The target is 50S ribosomal protein L25 from Pirellulaceae, or possibly one domain of it. Its binding site spans a short helical stretch, a neighboring strand and the loops that follow each, mixing hydrophobic and charged side chains.

Target sequence: MAETLKATKREKTGKIANRNLRRDGKIPAVLYGDGKDVVHLELCAEQFDSIVRHGVKNITLEGDVSESVVMREVQWDTFGTEVLHVDFFRAGK

Starting design, a 71-residue minibinder: NEERRLDIALKEAEKELKEFQKEYKSEKLKKTYAIIEKKIKQAKKAGVKEKRKLLKQIIFKLRVVLILVQD

Structure prediction before any mutation:
């Protein structure tokens, strides 16, 4: 069963840009795989938390991209309190 | 009472972590496992308010592990 996650393409990347996103309630992310170009994204942190609480592997990204993905990796802050960054891998069909 | 309920949930979380560690030994999960272990140790010593907060964090991270190991 898949859940939908709004994802917005972002132009600014790097440490400072990522910190600003997190302050605004967003999570920096990246989308790759399937031999296609890497896409840099930002996610709504509340919506991401909901998906995690539901335990759903298959995620449909909507918004600036429309793709079926799986979560591949999560980076935690030093104390493990917040999510710093998420990797999505293209699931294809 | 709430503290007893939290202690039961903490024991269940610890059991679930050990099962993941036994089954899924991926390098990319090691950091997350270490964080969960540390928070469980912290929660065992904590008062009710801090234990509640830590347990929510522990459960969230276990959900992330669950998602990452599904195929």

All structures and outcomes here come from computation, and none has been measured by experiment.

The binder starts with two of its three helices against the target. From helix 2, Thr32 and Ile35 rest on target Trp76, and Lys39 reaches the loop at target Phe79 and Gly80. From helix 3, Phe60, Lys61, Arg63, Val64, Ile67 and Leu68 cover a patch that includes target Val52, Met71 and Trp76. Each step modifies the current lead, meaning the best design so far, and is judged against it.

## Step 1

The binder is changed by Q57Y/R63S/L68V/D71W, and what follows is a large predicted impairment of binding. In the starting design, Arg63 lies against target Val52 and Leu68 against target Met71 and Arg72, while binder Gln57 and Asp71 only graze the surface. The variant cannot be placed reliably on the target. Shortening two packing side chains may be responsible, but the four replacements cannot be separated, and none is kept.

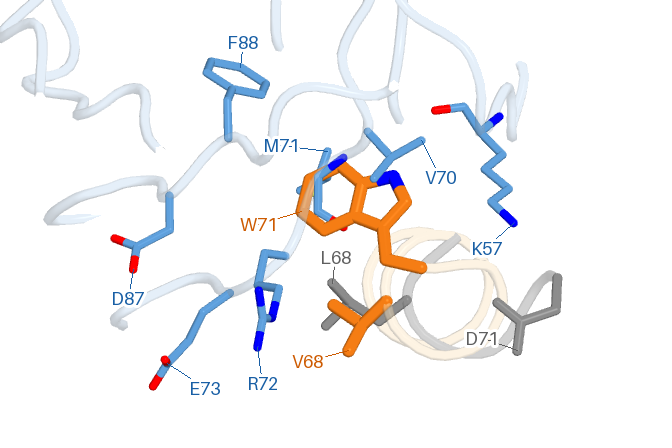
L68V and D71W laid onto the earlier design's pose near target Lys57, Met71 and Arg72, with old side chains gray, new ones orange and target residues blue. Throughout, dashed lines are the polar contacts of just the one model drawn; some don't hold up in repeat predictions, and the text doesn't count them.

## Step 2

With F60Y/D71Q in place, predicted binding stays about level. Binder Tyr60 keeps the phenylalanine's packing on target Asp49, Val52 and Trp76 and adds a hydrogen bond to Asp49. At the binder's tail, Gln71 meets target Val70 and bonds to the backbone of target Met71. Binder Arg63 gains a hydrogen bond to the target backbone at Arg53, while binder Gln70 loses one to target Gly55. The new bonds may only repay the cost of displacing water. The starting design remains the current lead.

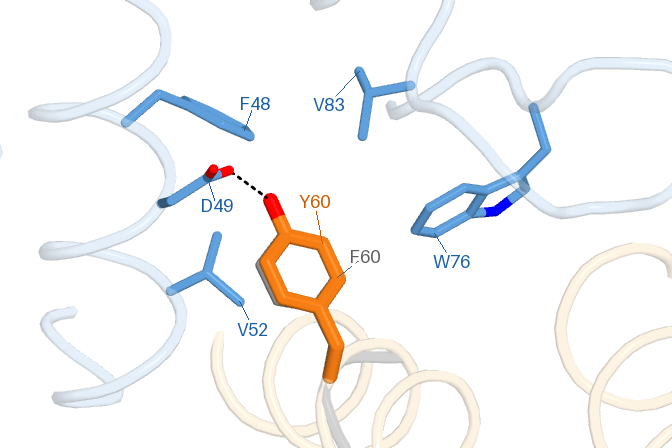
F60Y beside target Asp49, Val52 and Trp76.

## Step 3

Adding K39I/Q57M/R63K/L68E to the binder should make binding much weaker. No dependable complex emerges, so only the old contacts offer clues. Isoleucine cannot reproduce the side-chain hydrogen bond from binder Lys39 to the backbone of target Phe79, and L68E puts a charge where leucine covered target Met71. Either could contribute, and the set is dropped.

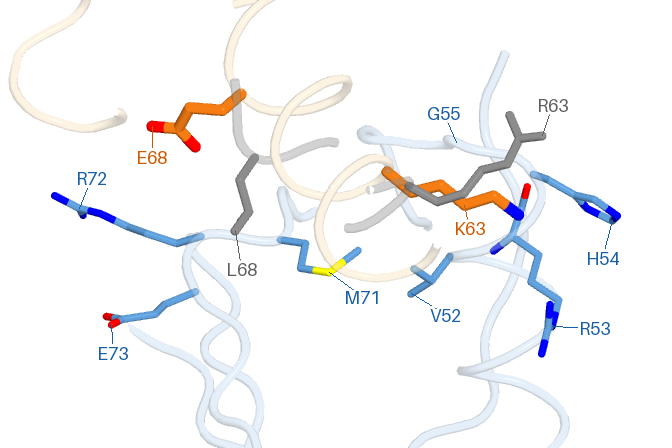
L68E and R63K with target Val52, Met71 and Arg72.

## Step 4

On a quick computational pass, K61M/L68R seems to hurt binding badly. Binder Lys61 lies along target Trp76 and Gly80 and donates a hydrogen bond to the Gly80 backbone, which methionine cannot do. Arginine at binder position 68 would bring a positive charge near target Arg72. Both explanations are inferences, since the variant's bound position is uncertain. The current lead stands.

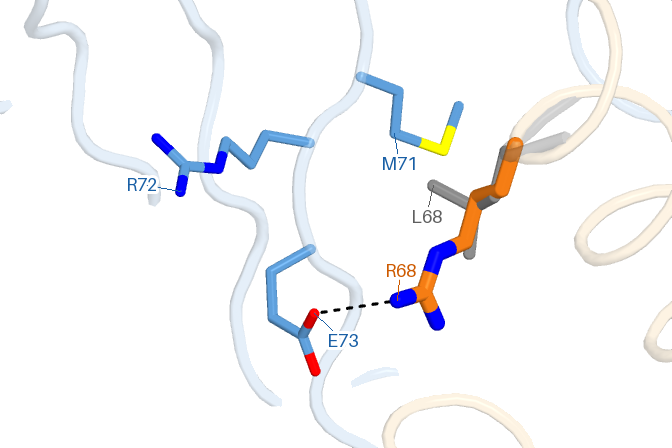
L68R near target Met71, Arg72 and Glu73.

## Step 5

For the V64F/D71K variant, the computed result is a large loss of binding relative to the current lead. Binder Val64 sits at the center of the interface among target Val52, Val74 and Trp76, where a phenyl ring may not fit. D71K also reverses a charge near target Lys57. There is no trustworthy pose to test either idea, and both replacements are discarded.

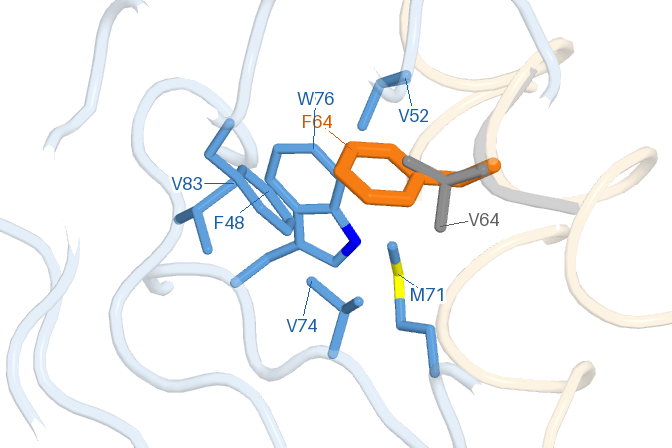
V64F among target Val52, Val74 and Trp76.

## Step 6

K28T/R63D/L68E/D71K, compared with the current lead, is predicted to reduce affinity sharply. Removing binder Lys28 should ease repulsion from target Arg72, yet the variant finds no convincing fit. Acidic groups replace the binder side chains that covered target Val52 and Met71, and carboxylates are generally poor partners for hydrophobic surface. That may explain the loss, and nothing carries forward.

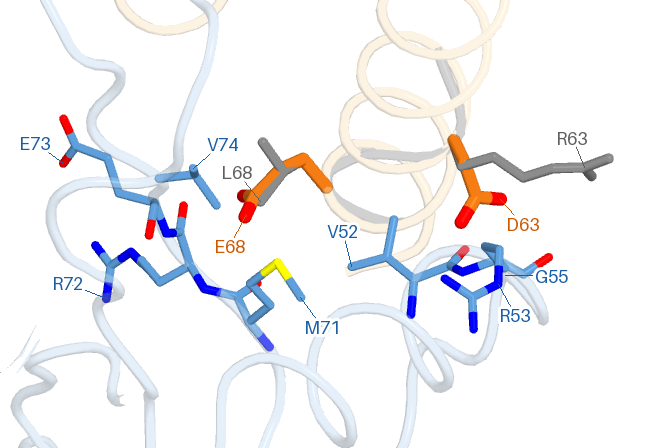
R63D and L68E laid onto the earlier design's pose, with target Val52, Met71 and Arg72.

## Step 7

The binder receives K61R/R63V, and the expected consequence is severely impaired binding. Arginine retains the charge of binder Lys61, but its broad tip may not suit the space by target Trp76 and Gly80. Valine at binder position 63 has less reach toward target Val52 and is less favorable in a helix. Without a reliable complex the cause stays open, and the pair is set aside.

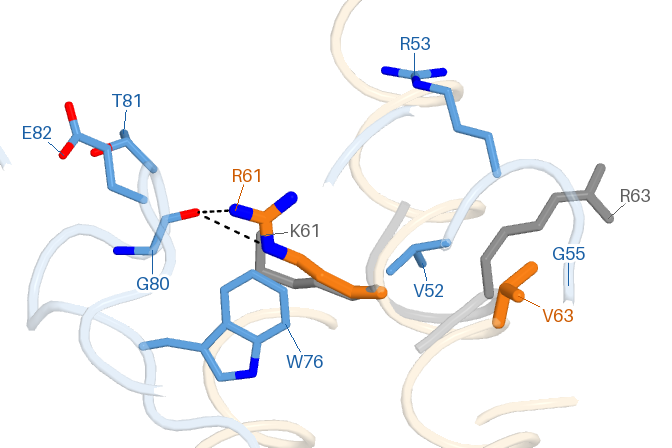
K61R and R63V with target Val52, Trp76 and Gly80.

## Step 8

With F60L/V64I/L68V/Q70R in place, modelled binding falls steeply. Three replacements stay hydrophobic but reshape the face of helix 3 that meets target Val52, Trp76 and Met71. The fourth removes the glutamine that bonds to the backbone of target Gly55. The variant has no well-defined docking position, which suggests that hydrophobic character alone may not be enough here. The current lead is unchanged.

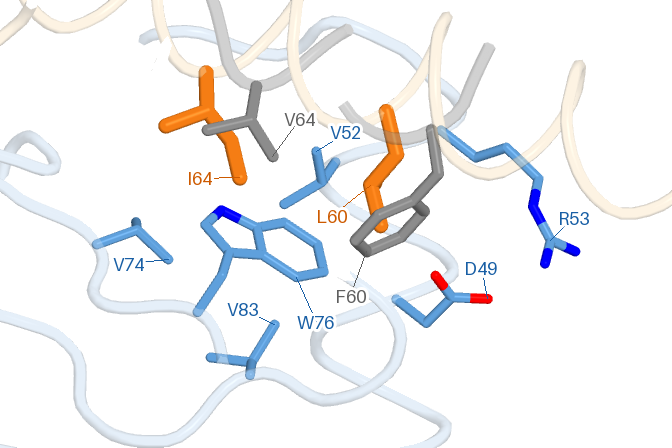
V64I and F60L with target Asp49, Val52, Val74 and Trp76.

## Step 9

Introducing K61Y/L68M should make binding far weaker. A rigid ring replaces the flexible binder lysine that reaches the backbone of target Gly80, and an unbranched methionine replaces the leucine on target Met71 and Arg72. Either could spoil the fit, though the complex is too uncertain to show how. Neither is retained.

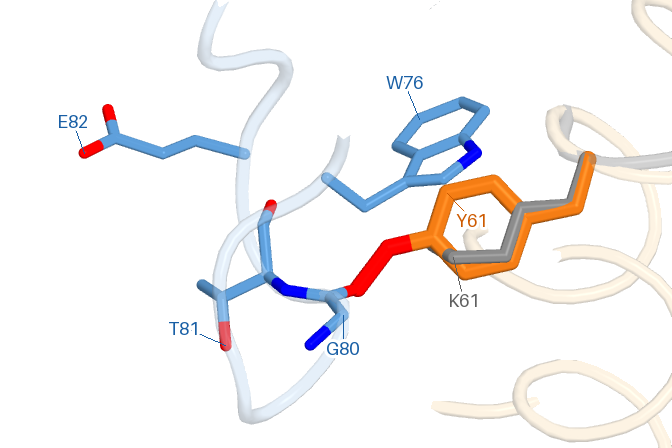
K61Y beside target Trp76, Gly80 and Thr81.

## Step 10

A first look at K31Q/K39H suggests that it helps predicted binding. On helix 2, Lys31 had no lasting target contact, whereas Gln31 rests on target Trp76 and hydrogen-bonds to its backbone. An amide suits a strand's exposed backbone because it can both donate and accept such bonds. Binder His39 gives up the lysine's bond to target Phe79 and only brushes that loop.

Elsewhere, binder Lys28 gains contact with target Glu73 and binder Arg63 bonds to the backbone of target Arg53, while binder Gln70 loses its bond to target Gly55. Gln31 is a plausible source of the gain, but it is not tested alone. Both replacements enter the current lead.

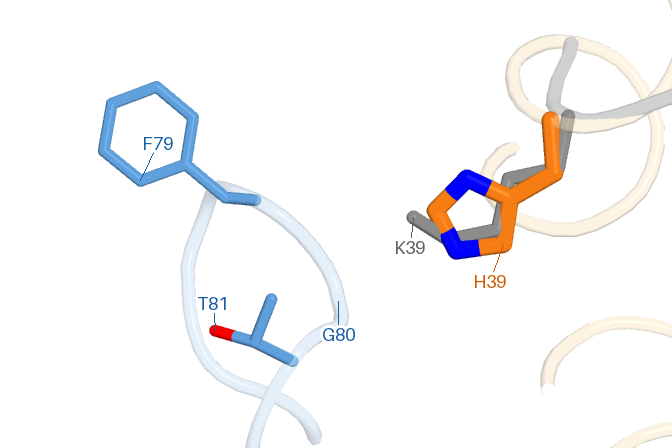
K39H next to target Phe79, Gly80 and Thr81.

## Step 11

Binding is computed for the K28T/I35L/K38M/Q57R variant, and the result is a gain over the current lead. Binder Leu35 keeps the isoleucine's contacts with target Trp76 and Gly80 and extends to Phe79. Binder Met38 also settles on Phe79, where the lysine made no steady contact, and binder His39 now rests on target Gly80. Binder Thr28 still touches target Glu73 but no longer holds a like charge near target Arg72. Binder Arg57 stays marginal, like the glutamine before it.

Covering an aromatic ring with nonpolar side chains and relieving repulsion could both contribute. All four replacements carry forward.

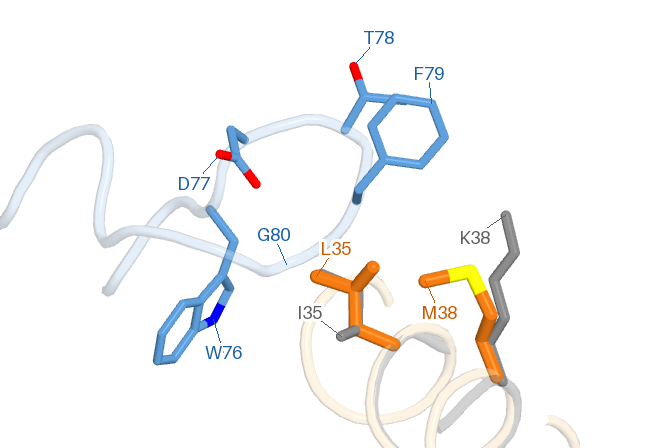
I35L and K38M with target Trp76, Phe79 and Gly80.

## Step 12

Q31L/R57H/F60L/V64N is predicted to reduce affinity greatly compared with the current lead. Leucine cannot make binder Gln31's hydrogen bond to target Trp76, F60L removes an aromatic partner of that same residue, and V64N puts a polar amide into the hydrophobic center. These are likely costs, although no credible complex is available to confirm them. The set is rejected.

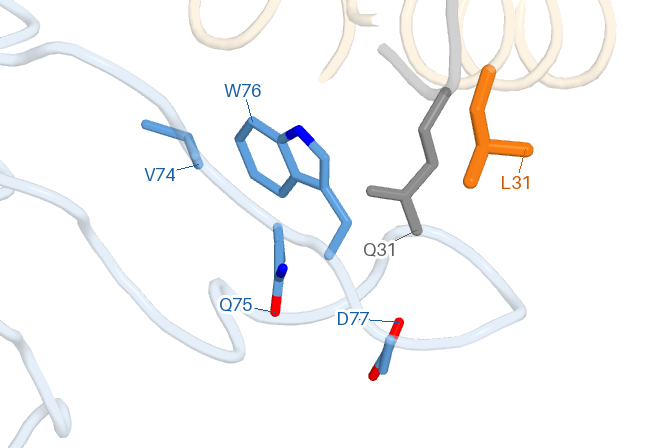
Q31L laid onto the earlier design's pose, near target Gln75, Trp76 and Asp77.

## Step 13

The binder is changed by A9G/R63Q, with essentially no net effect on predicted binding. Position 9, on helix 1, has no steady target contact before or after. Binder Gln63 loses the arginine's bond to the backbone of target Arg53 but keeps target Val52 and adds Gly55, while binder Phe60 picks up contact with Arg53. The lost bond appears dispensable or compensated. The current lead is retained.

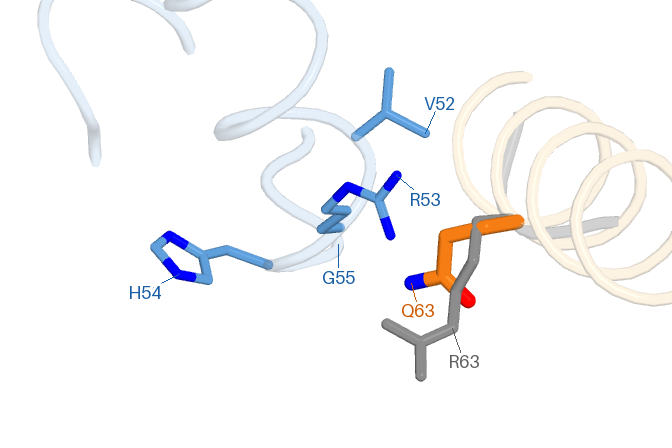
R63Q with target Val52, Arg53 and Gly55.

## Step 14

With T28A/R57H/R63M/V69T in place, computed binding holds roughly level. Binder Ala28 still touches target Glu73, binder His57 sits more firmly on target Thr81, and binder position 69 stays out of the interface. Binder Met63 keeps target Val52 without bonding to target Arg53, which binder Phe60 again contacts. These peripheral positions seem tolerant, but the replacements are not adopted.

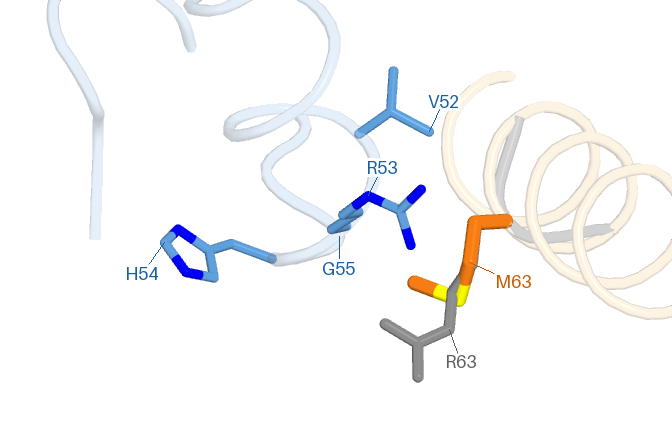
R63M beside target Val52, Arg53 and His54.

## Step 15

Adding K30M/R63Q should leave binding much the same. Neither lysine nor methionine at binder position 30 engages the target. Binder Gln63 again lies on target Val52 and Gly55 without the bond to Arg53, supporting the view that this position does not need a positive charge. The current lead stays.

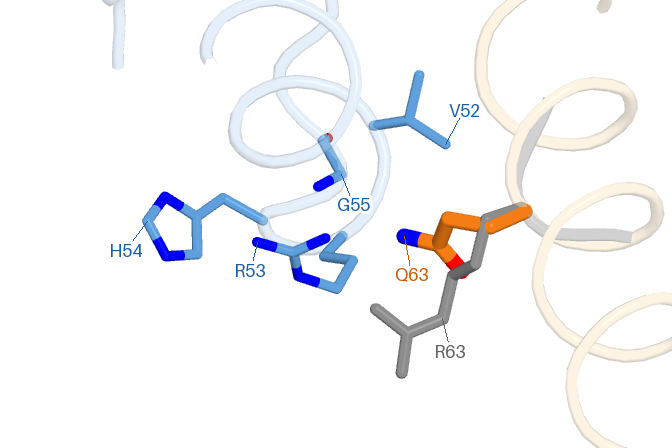
R63Q against the target stretch from Val52 to Gly55.

## Step 16

On a quick reading of the prediction, Q31N/F60W/K61N/L68V seems to hurt binding severely. The shorter asparagines may fail to reach the target backbone at Trp76 and Gly80, where binder Gln31 and Lys61 make hydrogen bonds. Tryptophan adds bulk near target Val52, and valine offers less cover for target Met71. No clear binding mode remains to distinguish these effects, and all four are dropped.

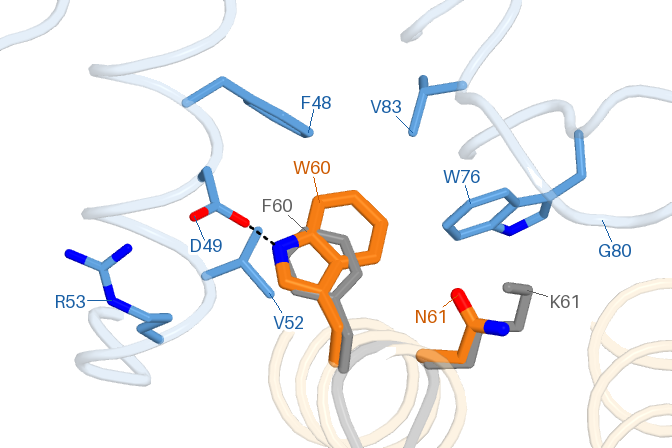
F60W and K61N with target Asp49, Val52, Trp76 and Gly80.

## Step 17

When the H39Q/D71N variant is modelled, the result is a loss of binding relative to the current lead. Binder Gln39 trades the histidine's packing on target Gly80 for hydrogen bonds to the backbone of target Phe79 and Gly80. Binder Asn71 touches target Val70 and bonds to the backbone of target Met71, whereas the aspartate only skimmed target Lys57. These contacts look favorable and do not explain the decline. The pair is not kept.

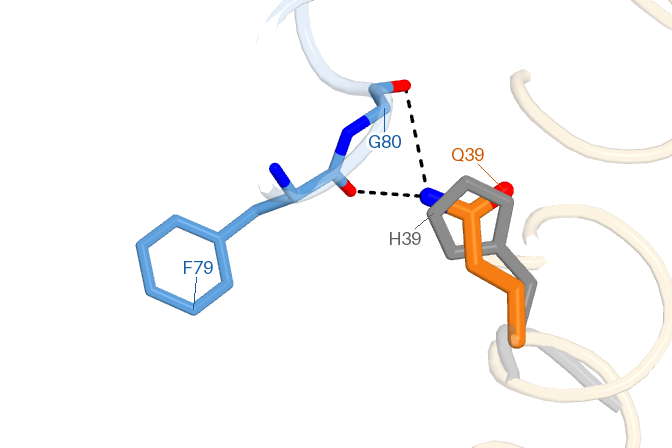
H39Q beside target Phe79 and Gly80.

## Step 18

R57N/F60W, set against the current lead, is predicted to lower affinity by a wide margin. Binder Trp60 keeps the phenylalanine's partners, reaches target Phe48 and Val83, and bonds to target Asp49. However, binder Asn57 loses the arginine's faint contact with target Gly80 and Thr81, and binder His39 no longer rests on Gly80. The larger ring might shift the binder away from that loop, but its effect is not isolated from R57N. Both are discarded.

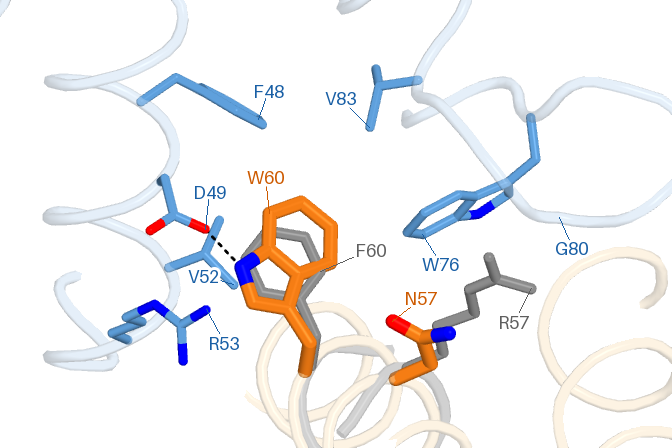
F60W and R57N with target Phe48, Asp49, Trp76, Gly80 and Val83.

## Step 19

The binder takes T28A/R63Q, and what follows is no appreciable change in expected binding. Binder Ala28 preserves the contact with target Glu73, and binder Gln63 the one with target Val52. The hydrogen bond to target Arg53 disappears as binder Phe60 gains contact with that residue. Both positions again look permissive, and the current lead is unchanged.

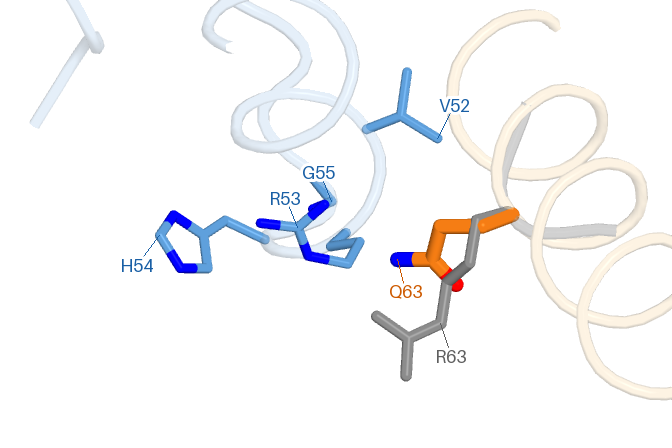
R63Q near target Val52, Arg53, His54 and Gly55.

## The final design and the target's preferences

The best design is the one from step 11, carrying K28T/Q57R and the intervening helix 2 replacements K31Q/I35L/K38M/K39H. It is predicted to bind far better than the starting design, and its interface is modelled with confidence.

Final sequence: NEERRLDIALKEAEKELKEFQKEYKSETLKQTYALIEMHIKQAKKAGVKEKRKLLKRIIFKLRVVLILVQD

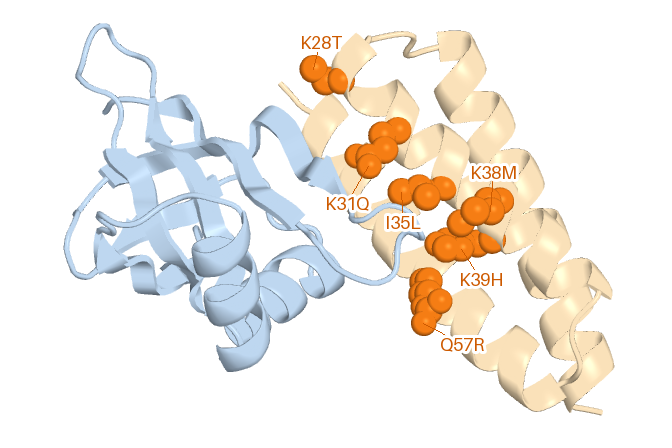
The whole final complex, with the target pale blue, the binder pale orange and side chains that differ from the start as orange spheres.

The predictions favor a binder that surrounds target Trp76 with two helices and covers the adjoining patch at target Val52, Met71 and Val74. On helix 3, that means a phenylalanine-sized ring at position 60, with tyrosine apparently tolerated, a lysine at 61 reaching the backbone of target Gly80, a compact valine at 64 and a leucine at 68. Every variant that alters binder position 61, 64 or 68 fares far worse, although always alongside other replacements. Binder Thr32 and Ile67 also sit in the interface but are never varied.

The predicted gains come with changes mostly on helix 2: a glutamine at 31 that bonds to the backbone of target Trp76, nonpolar side chains at 35 and 38 over target Phe79, histidine at 39 against target Gly80, and a small neutral residue at 28 in place of a lysine near target Arg72. Binder position 63 accepts arginine, glutamine or methionine, all of which reach target Val52.

The predictions argue against reshaping the center of helix 3, placing charged or polar groups at binder positions 64 and 68, or using leucine or tryptophan at 60. Extra hydrogen bonds are not sufficient grounds for a replacement, since variants that add them from binder positions 39, 60 and 71 come out level or worse.